The starting design is a 70-residue minibinder against the bacterial protein RlpA, a probable endolytic peptidoglycan transglycosylase. All structures and binding effects described here are computed, and none is measured.

Target sequence: MRLLKFVCFSSVLGLLYACSPKVSQQGKASYYADKFDGRKTASGEIFRNHKLTAAHKTLPFGTKVKVTNLNNGKTVKVRVNDRGPFVAGRIIDLSKKAAKKIDIDKEGVAKVKITYKK

Starting design: DLVDRLSPSQRAKYLKSEEKMDRLRREYARVYDKAGQDPDHPKVIRIARKAERFSEKFEENEARILRSLP

This is the structural model for those sequences.
């Protein structure tokens, strides 16, 4: 049955293209000092302590990232709007609001996993 | 906050170093975009190394200051 073989191929191909793989990265996170509130980020957006945003070296601006504090399992979703950090082992800098949501703000630096869609 | 625990002289140096880090971050972002967002472009590698080298010195100095506090 030639018609049946072509239908099966089309269905499988469509499913494969519909999946967006998630990527994860592990490292350390820190957060912005209060004095940066009101300064322009690398994206041109104004940084605000109270917004859920982050800095990453290479992720496109606007990328939505789930940050998991590996010490307590708490998570927060942030949007990339800046570049950096440039410290060995640090993969992301969080706004103060984002850091508070996952209890990083009192410790300064914490181990995290970040997850995002390509 | 570390800034609140510093002497006026230490605070001035710390804030100046933070401002330099911010300038290097903005320079990295411009170079990265101009290079087509290619992390392996020679100009991107050069500015990233500059920023990392300064950040390493900054972290070493901060650790030294923290060890000297009461």
């Amino acid at each position: 049955m030639r018609l049946l073989k072509f239908v099966c191929f089309s269905s499988v191909l469509g499913l494969l293209y519909a999946c967006s793989p998630k990527v994860s990265q592990q490292g350390k996170a820190s957060y912005y000092a209060d004095k940066f509130d009101g300064r322009k980020t690398a994206s041109g957006e104004i940084f605000r302590n109270h917004k859920l945003t982050a800095a990453h070296k290479t992720l496109p601006f606007g990328t939505k990232v789930k940050v998991t504090n590996l010490n307590n399992g708490k998570t927060v979703k942030v949007r990339v709007n800046d570049r950096g950090p440039f410290v060995a082992g640090r993969i992301i800098d969080l706004s103060k609001k984002a850091a508070k949501k996952i209890d990083i703000d009192k410790e300064g630096v914490a181990k995290v996993k970040i997850t995002y869609k390509k | 906050d570390l800034v609140d625990r510093l002497s006026p002289s230490q605070r001035a140096k710390y804030l100046k170093s933070e401002e330099k880090m911010d300038r290097l971050r903005r320079e990295y972002a411009r170079v990265y975009d101009k290079a087509g967002q290619d992390p392996d472009h020679p100009k991107v590698i050069r500015i990233a190394r500059k920023a990392e080298r300064f950040s390493e010195k900054f972290e070493e100095n901060e650790a030294r200051i923290l060890r000297s506090l009461p």

The binder lays two helices across a site made largely of loops. Its Met21, Arg25, Tyr28, Ala51 and Glu52 gather around target Phe86, while its Arg25, Tyr28, Ala29 and Tyr32 rest against target Arg83. On one flank, binder Glu18 pairs with target Lys35 and binder Asp22 meets target Phe36. From the second helix, binder Glu52 and Glu59 form salt bridges with target Lys57 and Arg90, respectively. Each step alters the parent, meaning the best design so far.

## Step 1: Arg25 and Glu52

Carrying Arg25 to Met and Glu52 to Tyr, the binder forms a far weaker predicted interaction than the parent. Arg25 pairs with target Asp82 and hydrogen-bonds to the backbone of target Arg83, and methionine can do neither. Tyrosine puts a bulky ring where Glu52 meets target Lys57 and Phe86. The variant cannot be placed reliably, and neither change can be blamed alone.

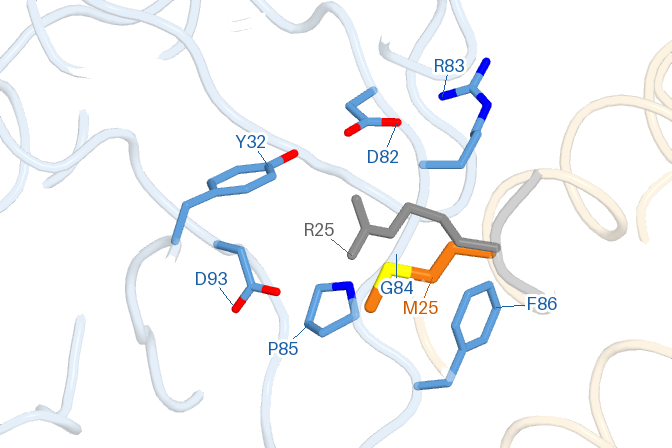
Arg25 to Met, overlaid on the parent's pose, with the old side chain gray, the new one orange and target residues including Asp82, Arg83 and Phe86 blue. Only one of the repeated predictions is pictured each time, with dashes for its possible hydrogen bonds; some don't hold up in repeat predictions, and the text doesn't count them.

## Step 2: Ala29

Following Ala29 to Gly, this binder is expected to bind much less tightly. The alanine methyl lies against target Arg83, and without it no dependable binding arrangement emerges. Glycine also favors helices less, which may be more than this particular parent can absorb.

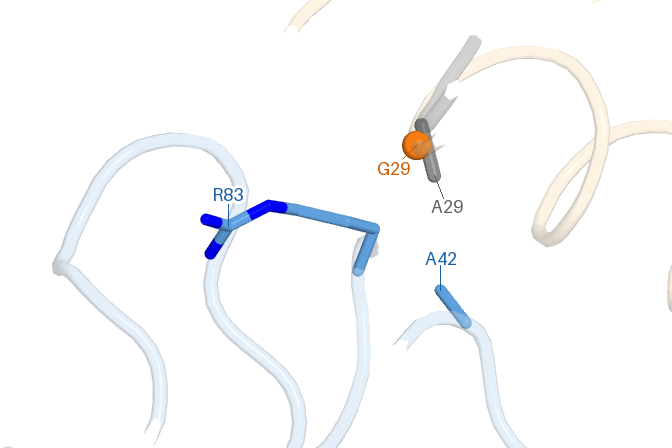
Ala29 to Gly beside target Ala42 and Arg83.

## Step 3: Glu52

After Glu52 to Ile, the binder shows a large predicted loss in affinity, and its position on the target becomes uncertain. Glutamate touches target Phe86 and pairs with target Lys57. Isoleucine removes the charge, but its branched, nonpolar shape could equally be the problem.

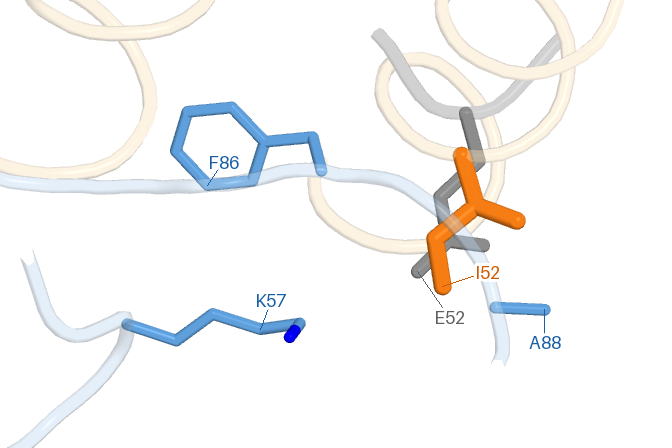
Glu52 to Ile with target Lys57, Phe86 and Ala88.

## Step 4: Tyr32

If binder Tyr32 is changed to Arg, predicted binding is far worse. The tyrosine hydrogen-bonds to the backbone of target Thr58 and leans on target Arg83. The variant has no trustworthy placement, but a positive charge near target Lys57 and Arg83 is plausibly unwelcome.

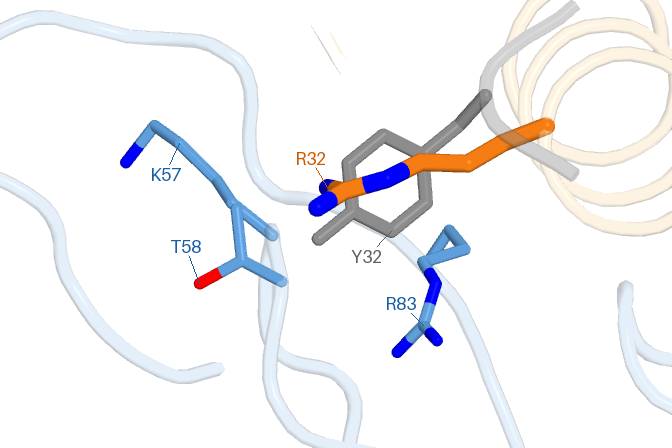
Binder Tyr32 to Arg with target Lys57, Thr58 and Arg83.

## Step 5: Ala29

Judged against the parent, the Ala29 to Lys variant has a much looser modelled hold. A long, positive side chain replaces the methyl touching target Arg83. Crowding or repulsion could explain the loss, though the complex is too uncertain to tell. The starting design remains the parent.

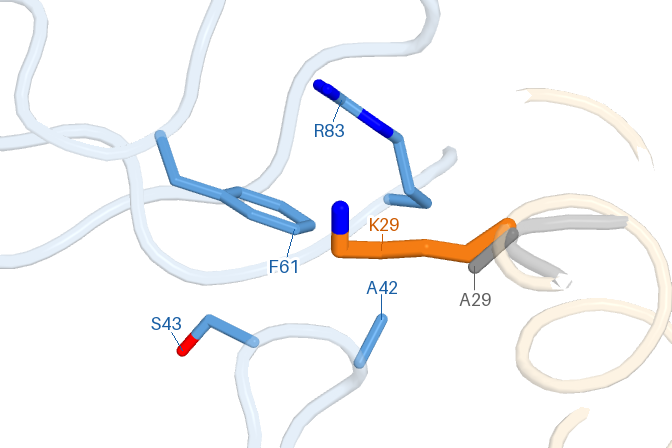
Ala29 to Lys, overlaid on the parent's pose, near target Ala42, Ser43, Phe61 and Arg83.

## Step 6: Glu52 and Ser55

Carrying Glu52 to Gln and Ser55 to Ala, the binder forms a stronger predicted interaction than the parent. Gln52 gives up the salt bridge to target Lys57, keeps target Phe86 and reaches target Ala88. Ala55 trades serine's hydrogen bond to the Phe86 backbone for nonpolar contact with that residue. Binder Glu56 now meets target Val87 and hydrogen-bonds to the Ala88 backbone, and binder Glu18 reaches target Phe36.

The Lys57 salt bridge thus appears dispensable here, perhaps because the helix settles better against the target loop. Neither change can be credited separately, and both are carried forward.

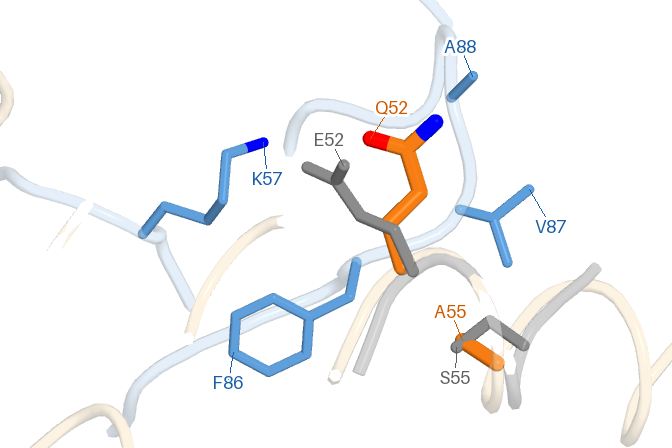
Glu52 to Gln and Ser55 to Ala with target Lys57, Phe86, Val87 and Ala88.

## Step 7: Tyr28 and Ala51

Following Tyr28 to Phe and Ala51 to Leu, this binder is predicted to bind much less tightly. Phenylalanine lacks the hydroxyl that can bond to the backbone of target Lys57, and leucine may overfill the space where Ala51 meets target Phe86. With no reliable structure for the variant, either or both could be responsible.

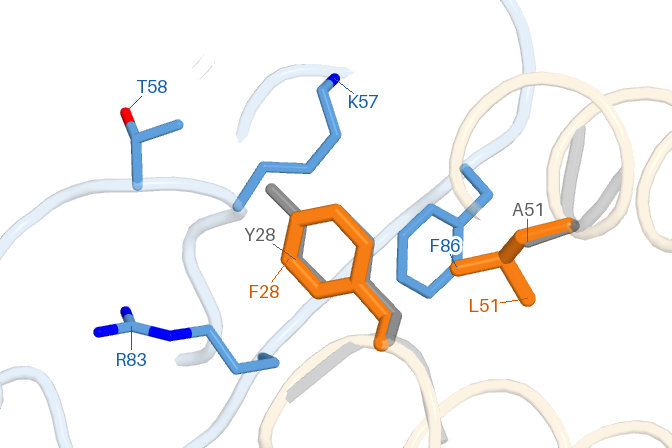
Tyr28 to Phe and Ala51 to Leu, overlaid on the parent's pose, with target Lys57, Thr58, Arg83 and Phe86.

## Step 8: Glu59

After Glu59 to Asp, the binder shows a loss in computed affinity. The salt bridge with target Arg90 survives, but contact with target Val87 goes, as does that between binder Glu18 and target Phe36. Glutamate's extra methylene probably supplies useful reach.

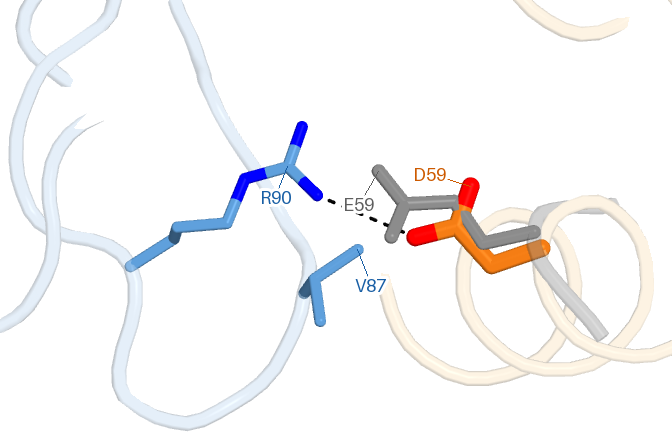
Glu59 to Asp with target Val87 and Arg90.

## Step 9: Asp22

If Asp22 is changed to Ala, the binder is expected to bind better. In the parent, Asp22 no longer has a consistent partner, whereas alanine nestles against target Phe36 and Arg39. Removing an unpaired carboxylate from beside an aromatic ring plausibly lowers the cost of shedding water.

The surroundings shift too. Binder Leu15 meets target Lys35, binder Arg25 meets target Tyr32, and binder Asp1 approaches the similarly charged target Asp34. Binder Glu18 loses its grip on target Lys35 and Phe36, salt bridge included. Ala22 is carried forward.

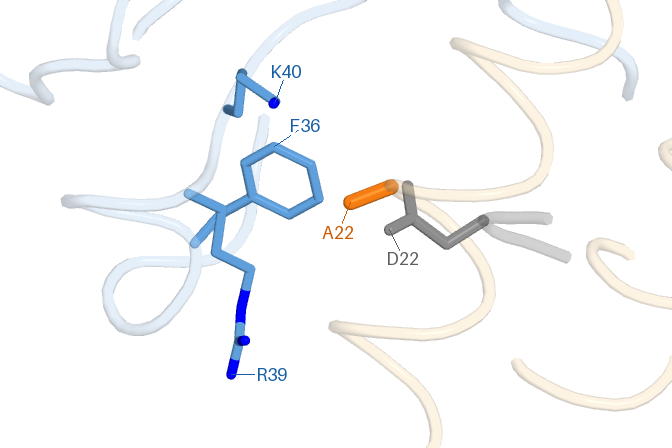
Asp22 to Ala with target Phe36, Arg39 and Lys40.

## Step 10: Ala22

Judged against the new parent, the Ala22 to Val variant's predicted hold is looser. Valine keeps target Phe36 but loses Arg39, while binder Arg25 and Arg26 part from target Tyr32 and Lys40, respectively. Binder Glu18 regains its salt bridge without rescuing the result. The larger side chain may prop the helix away from the surface.

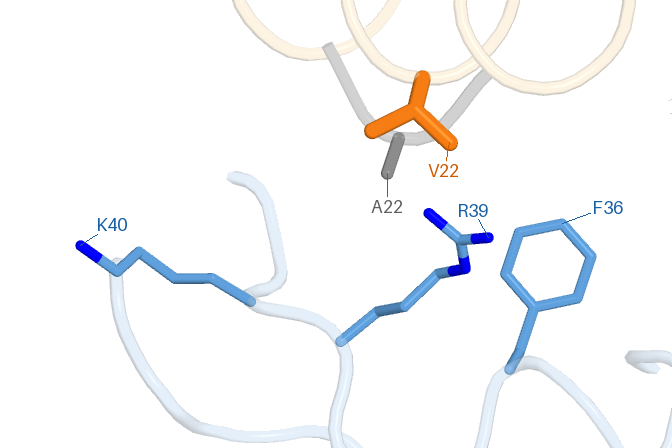
Ala22 to Val with target Phe36, Arg39 and Lys40.

## Step 11: Asp4 and Ala55

Carrying Asp4 to Ala and Ala55 to Gly, the binder forms a far weaker modelled interaction. Position 4 loses only a glancing contact with target Lys35, and position 55 grazes target Val87 either way, so these contacts explain little. Binder Met21 does lose target Phe86. Glycine may loosen the second helix, but its effect is not isolated.

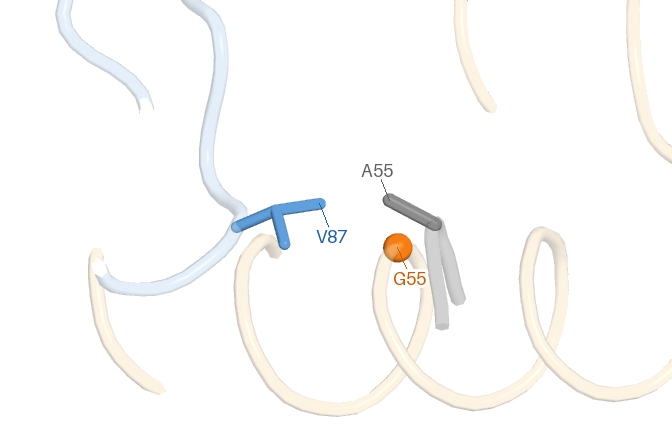
Ala55 to Gly beside target Val87.

## Step 12: Tyr28 and Glu59

Following Tyr28 to Met and Glu59 to Met, this binder is expected to bind far less tightly. It gives up the tyrosine that sits among target Lys57, Arg83 and Phe86 and bonds to the Lys57 backbone, along with the charge that pairs with target Arg90. No convincing complex results, and the two losses cannot be separated.

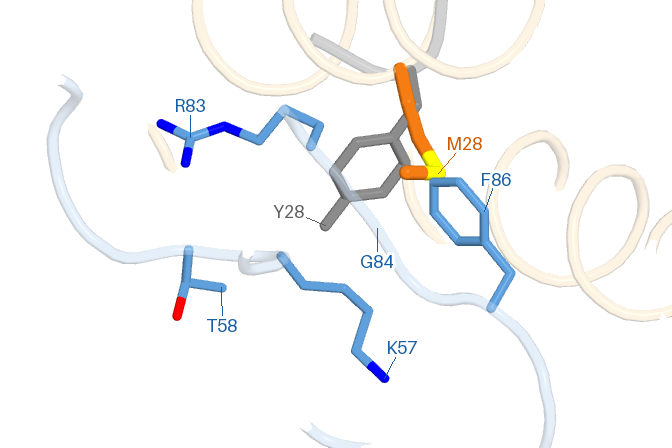
Tyr28 to Met, overlaid on the parent's pose, near target Lys57, Arg83 and Phe86.

## Step 13: Asp1

After Asp1 to Glu, predicted affinity is roughly level with the parent's. Glutamate adds a hydrogen bond to the backbone of target Asp34 but still puts one acid near another. A bond from a presumably mobile chain end may be worth little, and Asp1 stays.

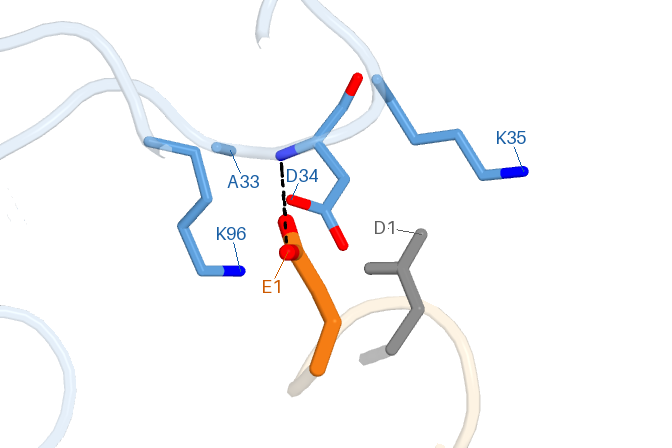
Asp1 to Glu with target Ala33, Asp34, Lys35 and Lys96.

## Step 14: Ala22

If Ala22 is changed to Met, computed binding is worse. Like valine, methionine touches target Phe36 but not Arg39. Binder Leu15 and Arg26 lose target Lys35 and Lys40, respectively, although binder Arg25 gains polar bonds to target Tyr32 and Asp82. Since branched and flexible replacements both fall short, size is the likely limit.

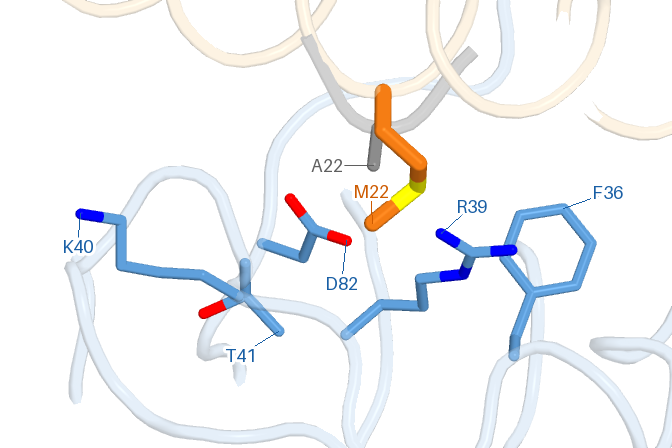
Ala22 to Met near target Phe36, Arg39 and Lys40.

## Step 15: Glu18

Judged against the parent, the Glu18 to Ile variant has a firmer predicted hold. Glutamate only skims target Ala33, Phe36 and Arg39, whereas isoleucine sits against Lys35, Phe36 and Arg39. Binder Tyr14 gains target Lys35, and binder Met21 gains target Phe36 as binder Ala22 loses it. The ring and the long carbon stems of its basic neighbors seem to form a patch suited to a hydrophobic partner. Ile18 is carried forward.

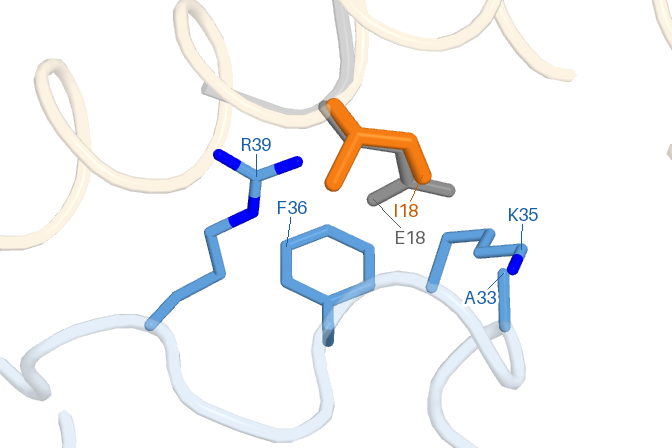
Glu18 to Ile with target Ala33, Lys35, Phe36 and Arg39.

## Step 16: Ala29

Carrying Ala29 to Gly, the binder forms a predicted interaction that about matches the parent's. Contact with target Arg83 fades, but binder Ala22 gains target Phe36 and Arg39, and binder Tyr32 bonds to the backbone of target Thr58. The same change is very costly in step 2, so the interface improvements made since then may cushion it. Ala29 stays.

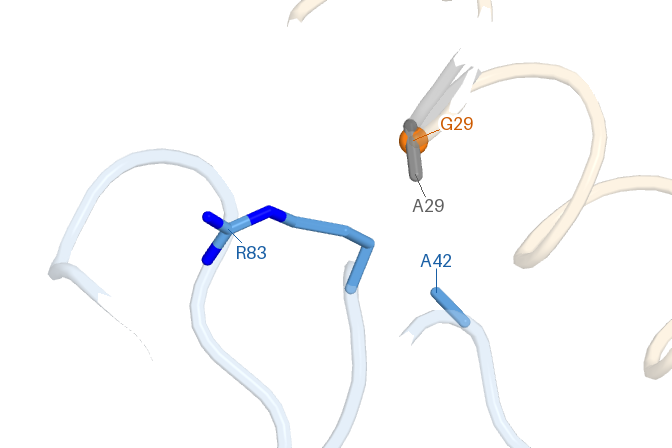
Ala29 to Gly with target Ala42 and Arg83.

## Step 17: Glu19 and Asn61

Following Glu19 to Arg and Asn61 to Asp, this binder is expected to bind about as tightly as the parent. Arg19 lies against target Arg39, replacing a salt bridge with like charges, and binder Ile18 loses that residue. Position 61 has no regular target partner in either form. The contacts do not explain why this costs so little, and neither change is kept.

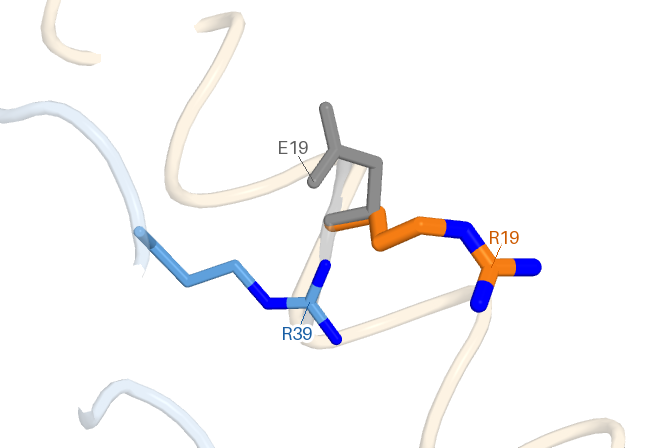
Glu19 to Arg beside target Arg39.

## The resulting design

The best design comes from step 15 and combines Glu18 to Ile, Asp22 to Ala, Glu52 to Gln and Ser55 to Ala. It is predicted to bind far better than the start, with a confidently modelled interface.

Final design: DLVDRLSPSQRAKYLKSIEKMARLRREYARVYDKAGQDPDHPKVIRIARKAQRFAEKFEENEARILRSLP

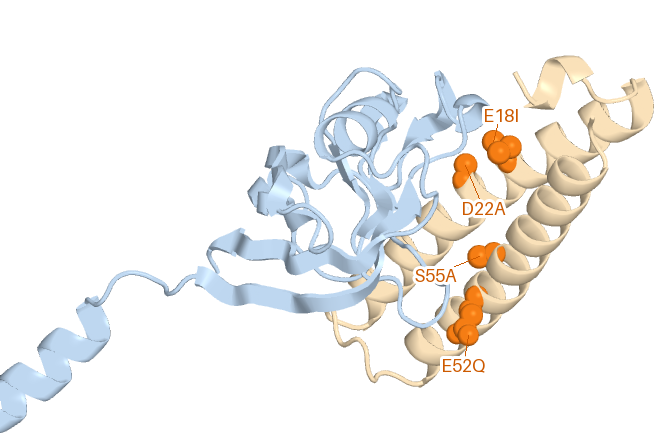
The final complex, with the target pale blue, the binder pale orange and side chains that differ from the start as orange spheres.

The predictions favor a binder that surrounds target Phe86 and Arg83. Binder Met21, Tyr28, Ala51 and Gln52 cover the phenylalanine, while Arg25 and Tyr28 bond to the target backbone and Tyr32 rests on target Thr58. These are worth keeping, although Met21 is untested and Arg25, Tyr28 and Ala51 are changed only alongside other positions. Near target Phe36, the predictions prefer nonpolar side chains to acids, with isoleucine at binder position 18 and the small alanine at 22. On the second helix, they favor Gln52 together with Ala55, and glutamate's full length at 59, facing target Arg90.

They argue against extra bulk at binder position 22, large hydrophobic residues at 52, and positive charge at 29 or 32. Glycine in the helices brings no predicted gain and can accompany a large loss. Overall, the modelled binding seems to reward close fit more consistently than it rewards salt bridges to target Lys35, Arg39 or Lys57.